# Tuning a minibinder against the carboxypeptidase LdcA

A tryptophan sits on a loop of the target, offering a broad aromatic face beside a short helix and a stretch of largely nonpolar residues. This is the binding site on LdcA, a muramoyltetrapeptide carboxypeptidase of peptidoglycan recycling from the Rhizobium/Agrobacterium group.

Target sequence: MTTQDIVINSRLEEPTSHLTTSGSVTGRLIGGNLDMVATTAGWALPDLRGAILLLEAVNVYRGHVDRQLTLLRKAGHLNGLSGVAVGQFTGFEFDRNFSIIDILREHLDMLGVPVLGGLPLGHGNSPVSALIGAVAELDAKAGTLTIKRSDT

The starting binder is a helical protein of 92 residues: PSEEDRELTEEELLRALDEFLDRNVSDPGIKEQYRREIRIFIENYRLVYGRLPTVKILKRVLMAAKIMVDMGYSPHYFAQIAMLVATPESAQ

The two are predicted to dock like this:
Amino acid sequence: MTTQDIVINSRLEEPTSHLTTSGSVTGRLIGGNLDMVATTAGWALPDLRGAILLLEAVNVYRGHVDRQLTLLRKAGHLNGLSGVAVGQFTGFEFDRNFSIIDILREHLDMLGVPVLGGLPLGHGNSPVSALIGAVAELDAKAGTLTIKRSDT
Amino acid sequence: PSEEDRELTEEELLRALDEFLDRNVSDPGIKEQYRREIRIFIENYRLVYGRLPTVKILKRVLMAAKIMVDMGYSPHYFAQIAMLVATPESAQ
């Protein structure tokens, strides 16, 4: 088939790898920076039904993540997702009893869809912008996010 | 056919986005970072969709760019955010 497919492997050393569940899905990869996903909700964020939602964030407080995911969920933007791909989340932790990973787990478990964490996406190795809008295959068991390219 | 549905040329896109930068970004270093990201956006959009953005899509990208500047986002995120908001009406 196309030689343009990109395979992104989850890494166990990434803290978000602990979010990985099971299952596999195909869908259009939509998302990126959580703050911008939340900011565009209601005016420019595409319909996420059937999509694989990509999330990453840097330099955020844990309550900020919690608030943004709550708003997205309560407004119905997370309904019908096929899966979630989680990149790098870095932030400021002030309370040892709650971590960004625990907050993400709480929100993502509610969705009941395959989750693949541990992706080195964000301010890390791979530019996310080349991936957004492409059809992707998420395989939580294999730990891979495969980006399909169109030849047209 | 509506003017908003017209596909822009690369030159038209670069001109419009550069005019935006001149009006909204004073720091030459920040402007240059945005220019790099604009080229990445155009390349990635063409790669994913096989065409260039329409006038309608450019308007959405410009609105997103204004939000980025106002919120103090690093230019490093521009191509990502532009691709997000440039997704056609349905993400099916």
């Amino acid at each position: 088939m196309t030689t343009q497919d990109i395979v992104i492997n989850s890494r166990l050393e990434e803290p978000t790898s602990h979010l990985t569940t099971s299952g596999s899905v195909t869908g259009r990869l939509i998302g990126g920076n959580l703050d911008m996903v939340a900011t565009t909700a209601g005016w420019a964020l595409p319909d996420l039904r059937g999509a694989i939602l990509l999330l990453e964030a840097v330099n955020v407080y844990r309550g900020h993540v919690d608030r943004q995911l709550t708003l997205l969920r309560k407004a119905g933007h997370l309904n019908g997702l096929s899966g979630v791909a989680v990149g790098q989340f870095t932030g400021f932790e002030f309370d040892r009893n709650f971590s960004i990973i625990d907050i993400l787990r709480e929100h993502l478990d509610m969705l009941g869809v395959p989750v693949l964490g541990g992706l080195p996406l964000g301010h890390g190795n791979s530019p996310v912008s080349a991936l957004i809008g492409a059809v992707a295959e998420l395989d939580a068991k294999a730990g891979t996010l495969t980006i399909k390219r169109s030849d047209t | 056919p509506s003017e908003e549905d017209r596909e822009l040329t690369e030159e038209e896109l670069l001109r419009a986005l550069d005019e935006f930068l001149d009006r909204n970004v004073s720091d030459p270093g920040i402007k240059e970072q945005y220019r790099r990201e604009i080229r990445i956006f155009i390349e990635n959009y063409r790669l994913v969709y096989g065409r260039l953005p329409t006038v309608k899509i450019l308007k959405r990208v410009l609105m997103a760019a204004k939000i980025m500047v106002d919120m103090g986002y690093s230019p490093h995120y521009f191509a990502q955010i532009a691709m997000l908001v440039a997704t056609p009406e349905s993400a099916q």

Every structure and binding effect here is computed, and however reasonable it looks, none has been measured.

At the start, the binder's third helix leans on that tryptophan, target W43. Its fourth helix runs past target M36, P46 and I132, while its second meets target S129 and G133. Each design mutates the parent, meaning the best binder so far, and is compared with it.

## 1. V48F

Binder V48, in the second helix, rests against target G133. With phenylalanine here, the design scores level with the parent and is not kept. The ring spreads over target A130, I132, G133 and A134, but binder N44 loses its hold on target S129 and A130, including a hydrogen bond. The gain and loss may cancel.

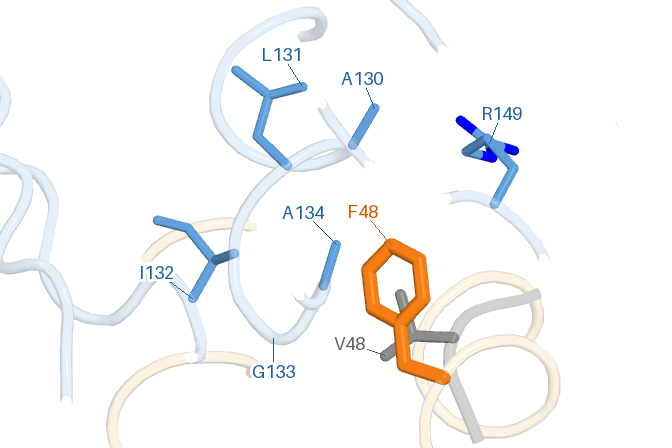
V48F near target A130, I132, G133 and A134, with the old side chain gray, the new one orange and target residues blue. Only one of the repeated predictions is pictured each time, with dashes for its possible hydrogen bonds; the text counts only contacts that most of the models share.

## 2. M83K

Binder M83 lies against target I132 from the fourth helix. Lysine is expected to leave affinity about unchanged, so methionine stays. K83 still touches I132 and adds hydrogen bonds to the target backbone at S129 and I132. Its long, flexible stem probably stands in for methionine, while the new bonds may only repay the cost of taking its charge out of water.

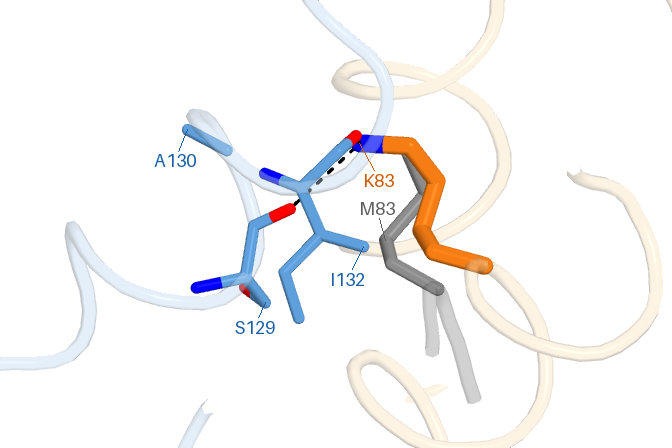
M83K beside target S129, A130 and I132.

## 3. M83V and L84V

These mutations shorten neighbors in the fourth helix: M83, which touches target I132, and L84, which touches target G31 and V37. The design underperforms badly in silico and is dropped. V83 retains I132, but V84 meets target L45 and P46 instead, and binder Q80 loses I132. Valines reach less far and suit helices less well, so the helix may seat poorly. The blame cannot be divided between them.

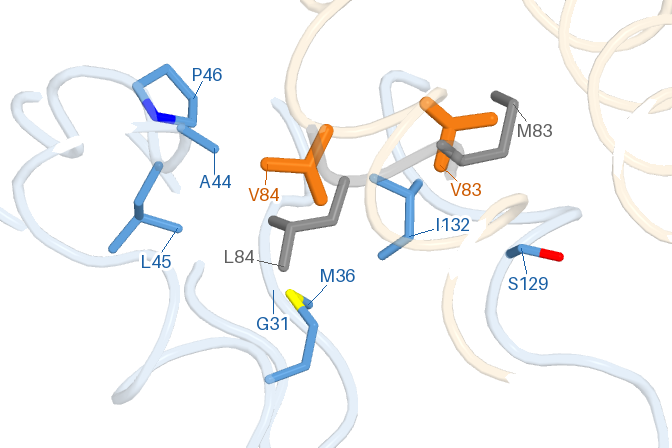
M83V and L84V among target G31, M36, L45, P46 and I132.

## 4. M83W

Binder M83, the contact with target I132, now becomes tryptophan. By the model, this design is far less likely to bind, and the parent stands. No reliable placement emerges, so there are no new contacts to interpret. Since methionine and lysine both fit, the position plausibly accepts a slender chain but not a wide, rigid ring system.

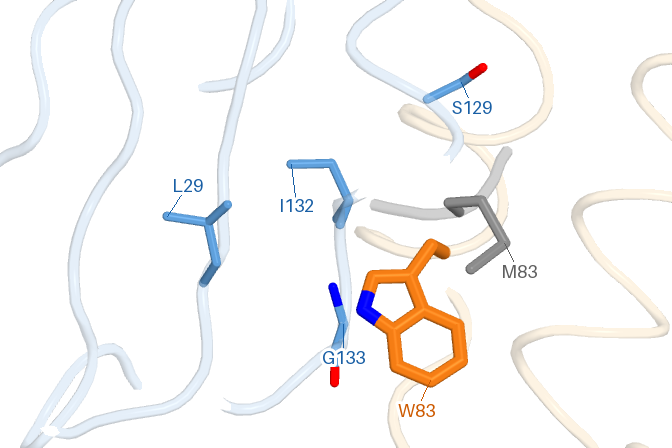
M83W with target L29, S129, I132 and G133.

## 5. Y49H

Binder Y49, in the second helix, only grazes target R28 and G133. Histidine scores about the same and is not adopted. It brushes target G133 and S150 just as lightly, so exchanging one polar ring for another seems to matter little.

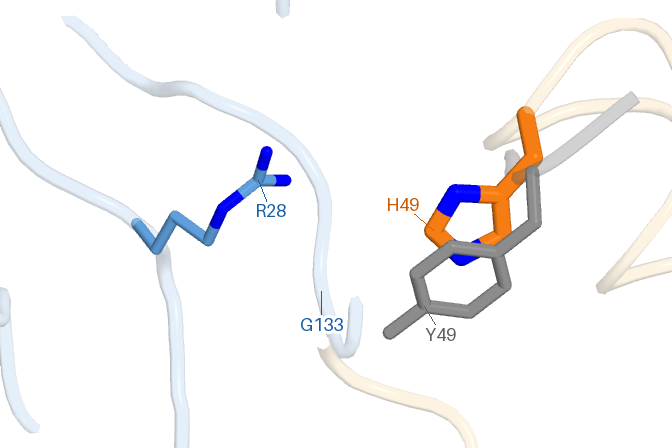
Y49H near target R28 and G133.

## 6. A64L

Binder A64 sits in the third helix, in faint contact with target W43. Leucine is expected to reduce affinity, and the mutation is discarded. Despite its size, L64 makes no firmer contact with the tryptophan. The contacts do not explain the loss, but they show that a larger hydrophobic residue need not pack better.

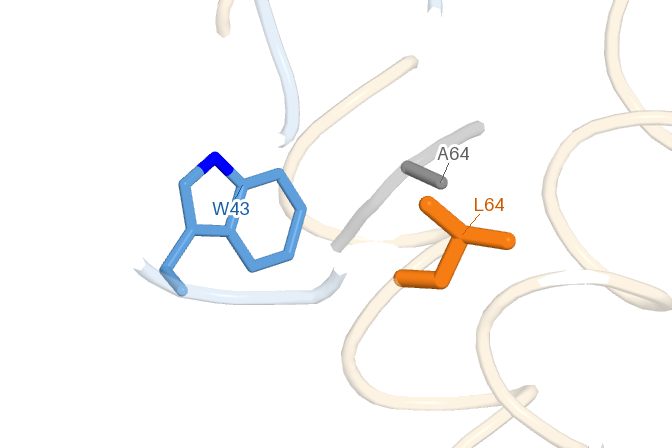
A64L next to target W43.

## 7. A64D

The same alanine at the fringe of target W43 is changed to aspartate. In silico, the design matches the parent, which remains in place. D64 lies against W43, and binder Y73 gains a hydrogen bond to target T39. Tolerance of a short, charged side chain suggests a partly solvent-exposed position with little to gain from hydrophobic bulk.

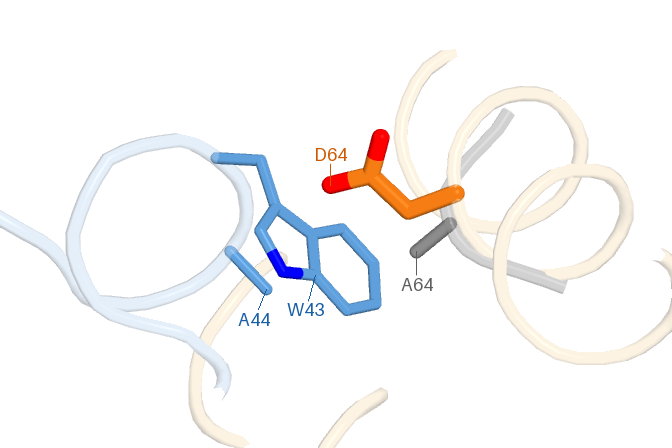
A64D near target W43 and A44, with the old binder overlaid on the new pose.

## 8. A64I and Y77T

Isoleucine replaces binder A64 at the edge of target W43, and threonine replaces Y77, a fourth-helix residue touching target N33. The pair scores below the parent and is set aside. I64 does settle against W43, but T77 makes no lasting contact with the target. Losing the ring may be costly, although leucine at 64 was already unfavorable alone, so either mutation could be responsible.

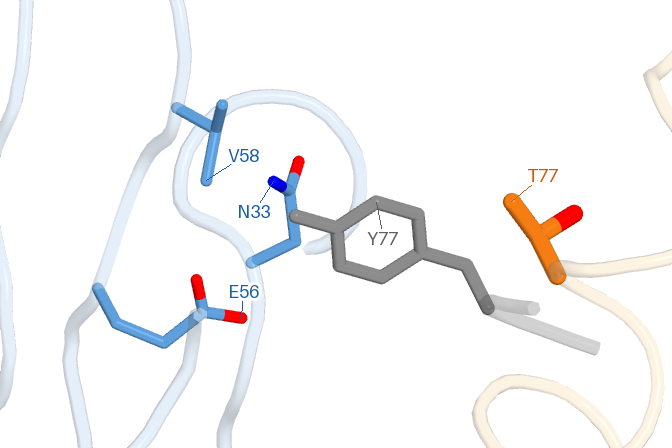
Y77T with target N33, E56 and V58.

## 9. Y73N

From the loop before the fourth helix, binder Y73 hydrogen bonds to target D35 and touches D35 and M36. With asparagine, the design is about as likely to bind, by the model, and tyrosine is retained. N73 has no consistent partner, while binder I81 gains target W43 and L84 gains target L45. These shifts may compensate, or the tyrosine's hydrogen bond may be worth little.

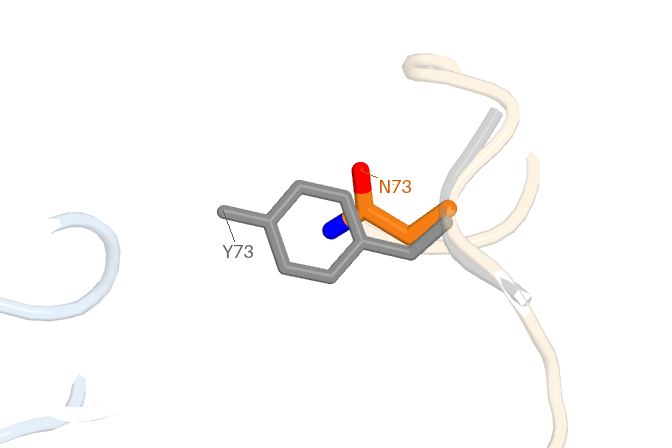
Y73N, with the old binder overlaid on the new pose and no target residue close enough to draw.

## 10. T87I

Binder T87, late in the fourth helix, touches target P46. Isoleucine is expected to enhance affinity, and this design becomes the parent. I87 reaches a different patch, formed by target R28, I30 and G133, while binder Y73 gains hydrogen bonds to target W43 and the T39 backbone. Isoleucine keeps threonine's branching but trades the hydroxyl for more hydrocarbon, which likely suits I30 and the nonpolar stem of R28.

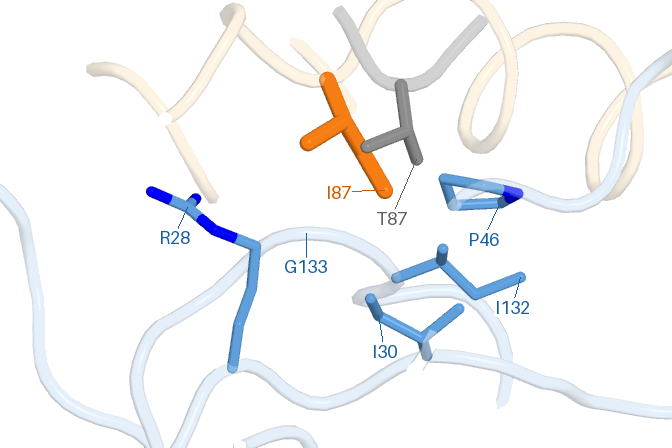
T87I among target R28, I30, P46, I132 and G133.

## 11. Y49L and Y77H

In the new parent, binder Y49 skims target R28 and G133, while Y77 hydrogen bonds to target N33 and D35 and rests on N33 and M36. Changing them to leucine and histidine underperforms in silico, and neither mutation is kept. L49 falls out of regular contact. H77 still touches N33 and M36 but lacks the hydrogen bonds, perhaps because it is shorter. Either loss could account for the result.

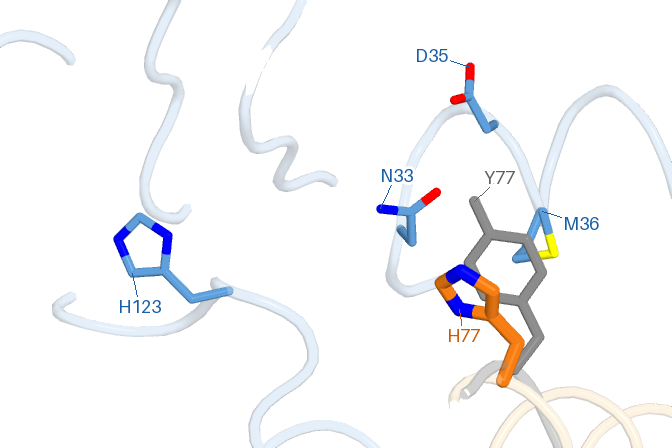
Y77H beside target N33, D35 and M36.

## 12. L17F

Binder L17 belongs to the first helix and has no persistent contact with the target. The phenylalanine design scores above the parent and replaces it. F17 also stays off the target, yet binder M68 and M71 now meet target W43, as Y73 gives up its hydrogen bonds to T39 and W43. The ring may adjust how the binder's helices fit together, though the contacts cannot establish that.

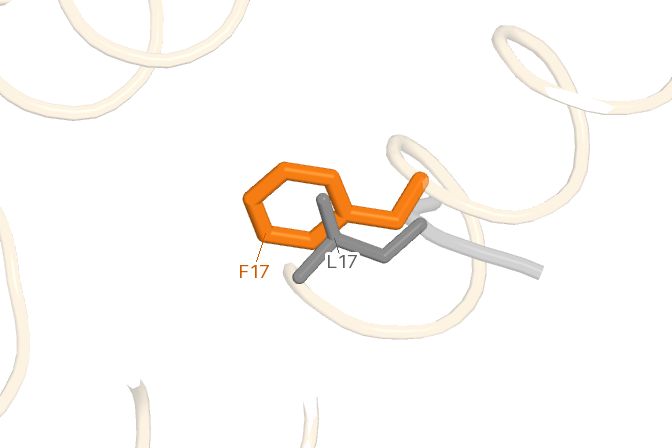
L17F, with no target residue near enough to show.

## 13. E43R and Y49F

Both mutations fall in the binder's second helix. E43 has no regular target partner, and Y49 lightly touches target R28, G133, S150 and D151. By the model, the design is more likely to bind, so both are carried forward. F49 sits firmly against target G133, and binder P88 gains target P46. Removing the hydroxyl may let the ring settle on the backbone that glycine leaves exposed. Binder R43 makes no stable contact, but its charge reversal could still contribute.

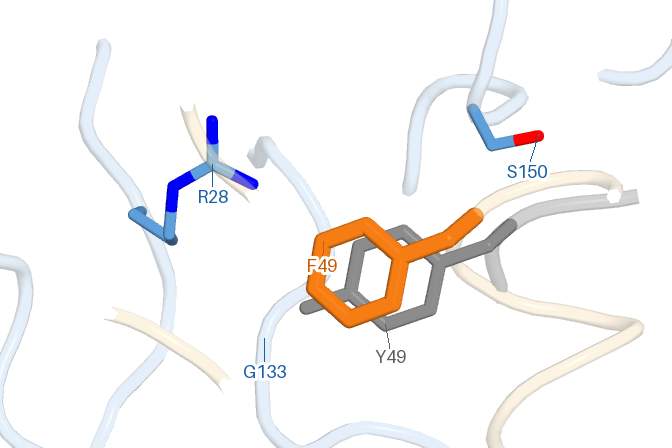
Y49F near target R28, G133 and S150.

## 14. F49L

Binder F49, now seated on target G133, is changed to leucine. This is expected to reduce affinity, so phenylalanine stays. L49 merely brushes target R28 and S150, and binder P88 loses target P46. Both side chains are hydrophobic, so the ring's reach and flat shape probably make the difference. That fits histidine's tolerance here and leucine's presence in the unfavorable design 11.

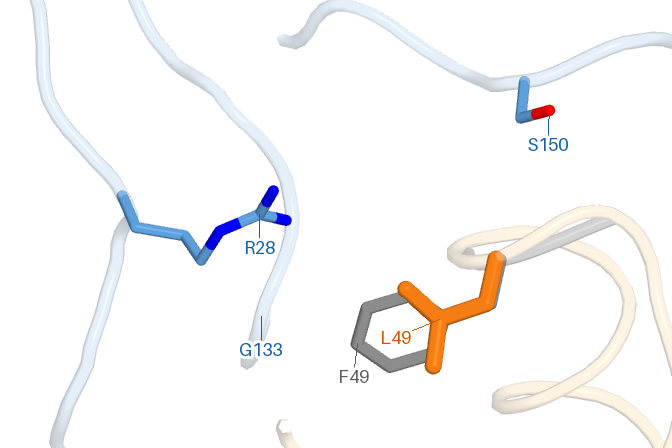
F49L with target R28, G133 and S150.

## 15. I67V

Binder I67 presses on target W43 from the third helix. Valine performs on a par with it in silico, and the parent is unchanged. V67 preserves the tryptophan contact, suggesting that isoleucine's extra carbon adds little.

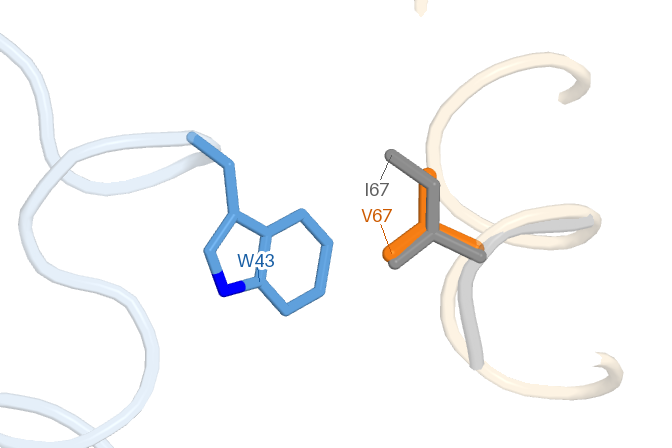
I67V against target W43.

## 16. P88D

Binder P88, at the end of the fourth helix, rests against target P46. Aspartate scores far below the parent and is rejected. D88 still touches P46, but binder I87 leaves target I30 for P46 and I132. Proline may shape the helix end so that I87 finds its patch. A negative charge also seems ill suited to lying against P46, with target D47 nearby.

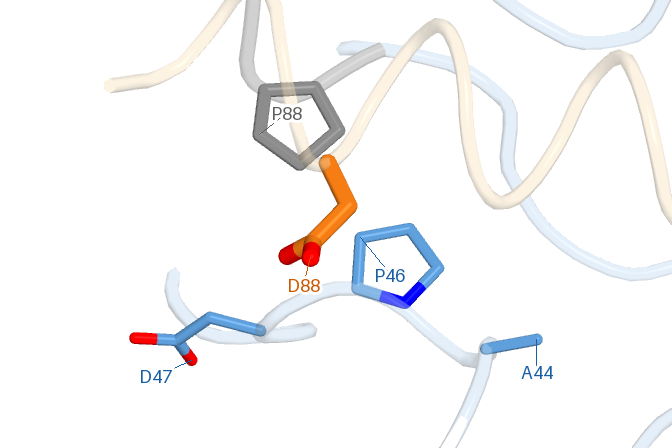
P88D near target A44, P46 and D47.

## The final design

The best binder is design 13, which carries L17F, E43R, Y49F and T87I: PSEEDRELTEEELLRAFDEFLDRNVSDPGIKEQYRREIRIFIRNYRLVFGRLPTVKILKRVLMAAKIMVDMGYSPHYFAQIAMLVAIPESAQ

It far outperforms the starting binder in silico, and its interface is predicted with confidence.

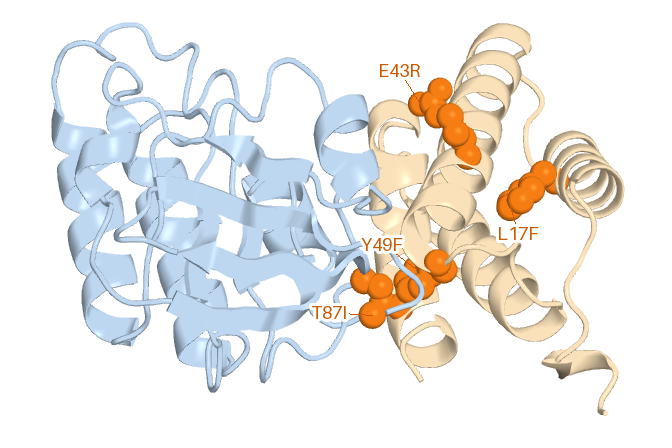
The final complex, with the target pale blue, the binder pale orange and side chains that differ from the start as orange spheres.

## What this target wants

The predictions favor a largely nonpolar interface built on the binder's fourth helix. I81 and L84 cover target M36 and the region from T40 to P46, M83 meets target I132, and I87 meets target I30 and G133. They favor a long, slender side chain at 83, isoleucine over threonine at 87, and proline at 88 against target P46.

In the second helix, V48 and a ring at 49, with phenylalanine in the best design, cover target G133. Binder I67, M71 and Y73 gather around target W43, although valine suffices at 67 and asparagine was tolerated at 73 in the starting binder. Hydrogen bonds run from binder N44 to target S129 and from Q80 to the target N33 backbone. Tyrosine is the safer choice at 77, though it was never replaced alone. Away from the interface, phenylalanine is favored at 17.

The predictions argue against tryptophan at 83, valines at both 83 and 84, leucine at 49 or 64, and aspartate at 88. Added contacts alone are a poor guide, since several designs gain them with no predicted benefit.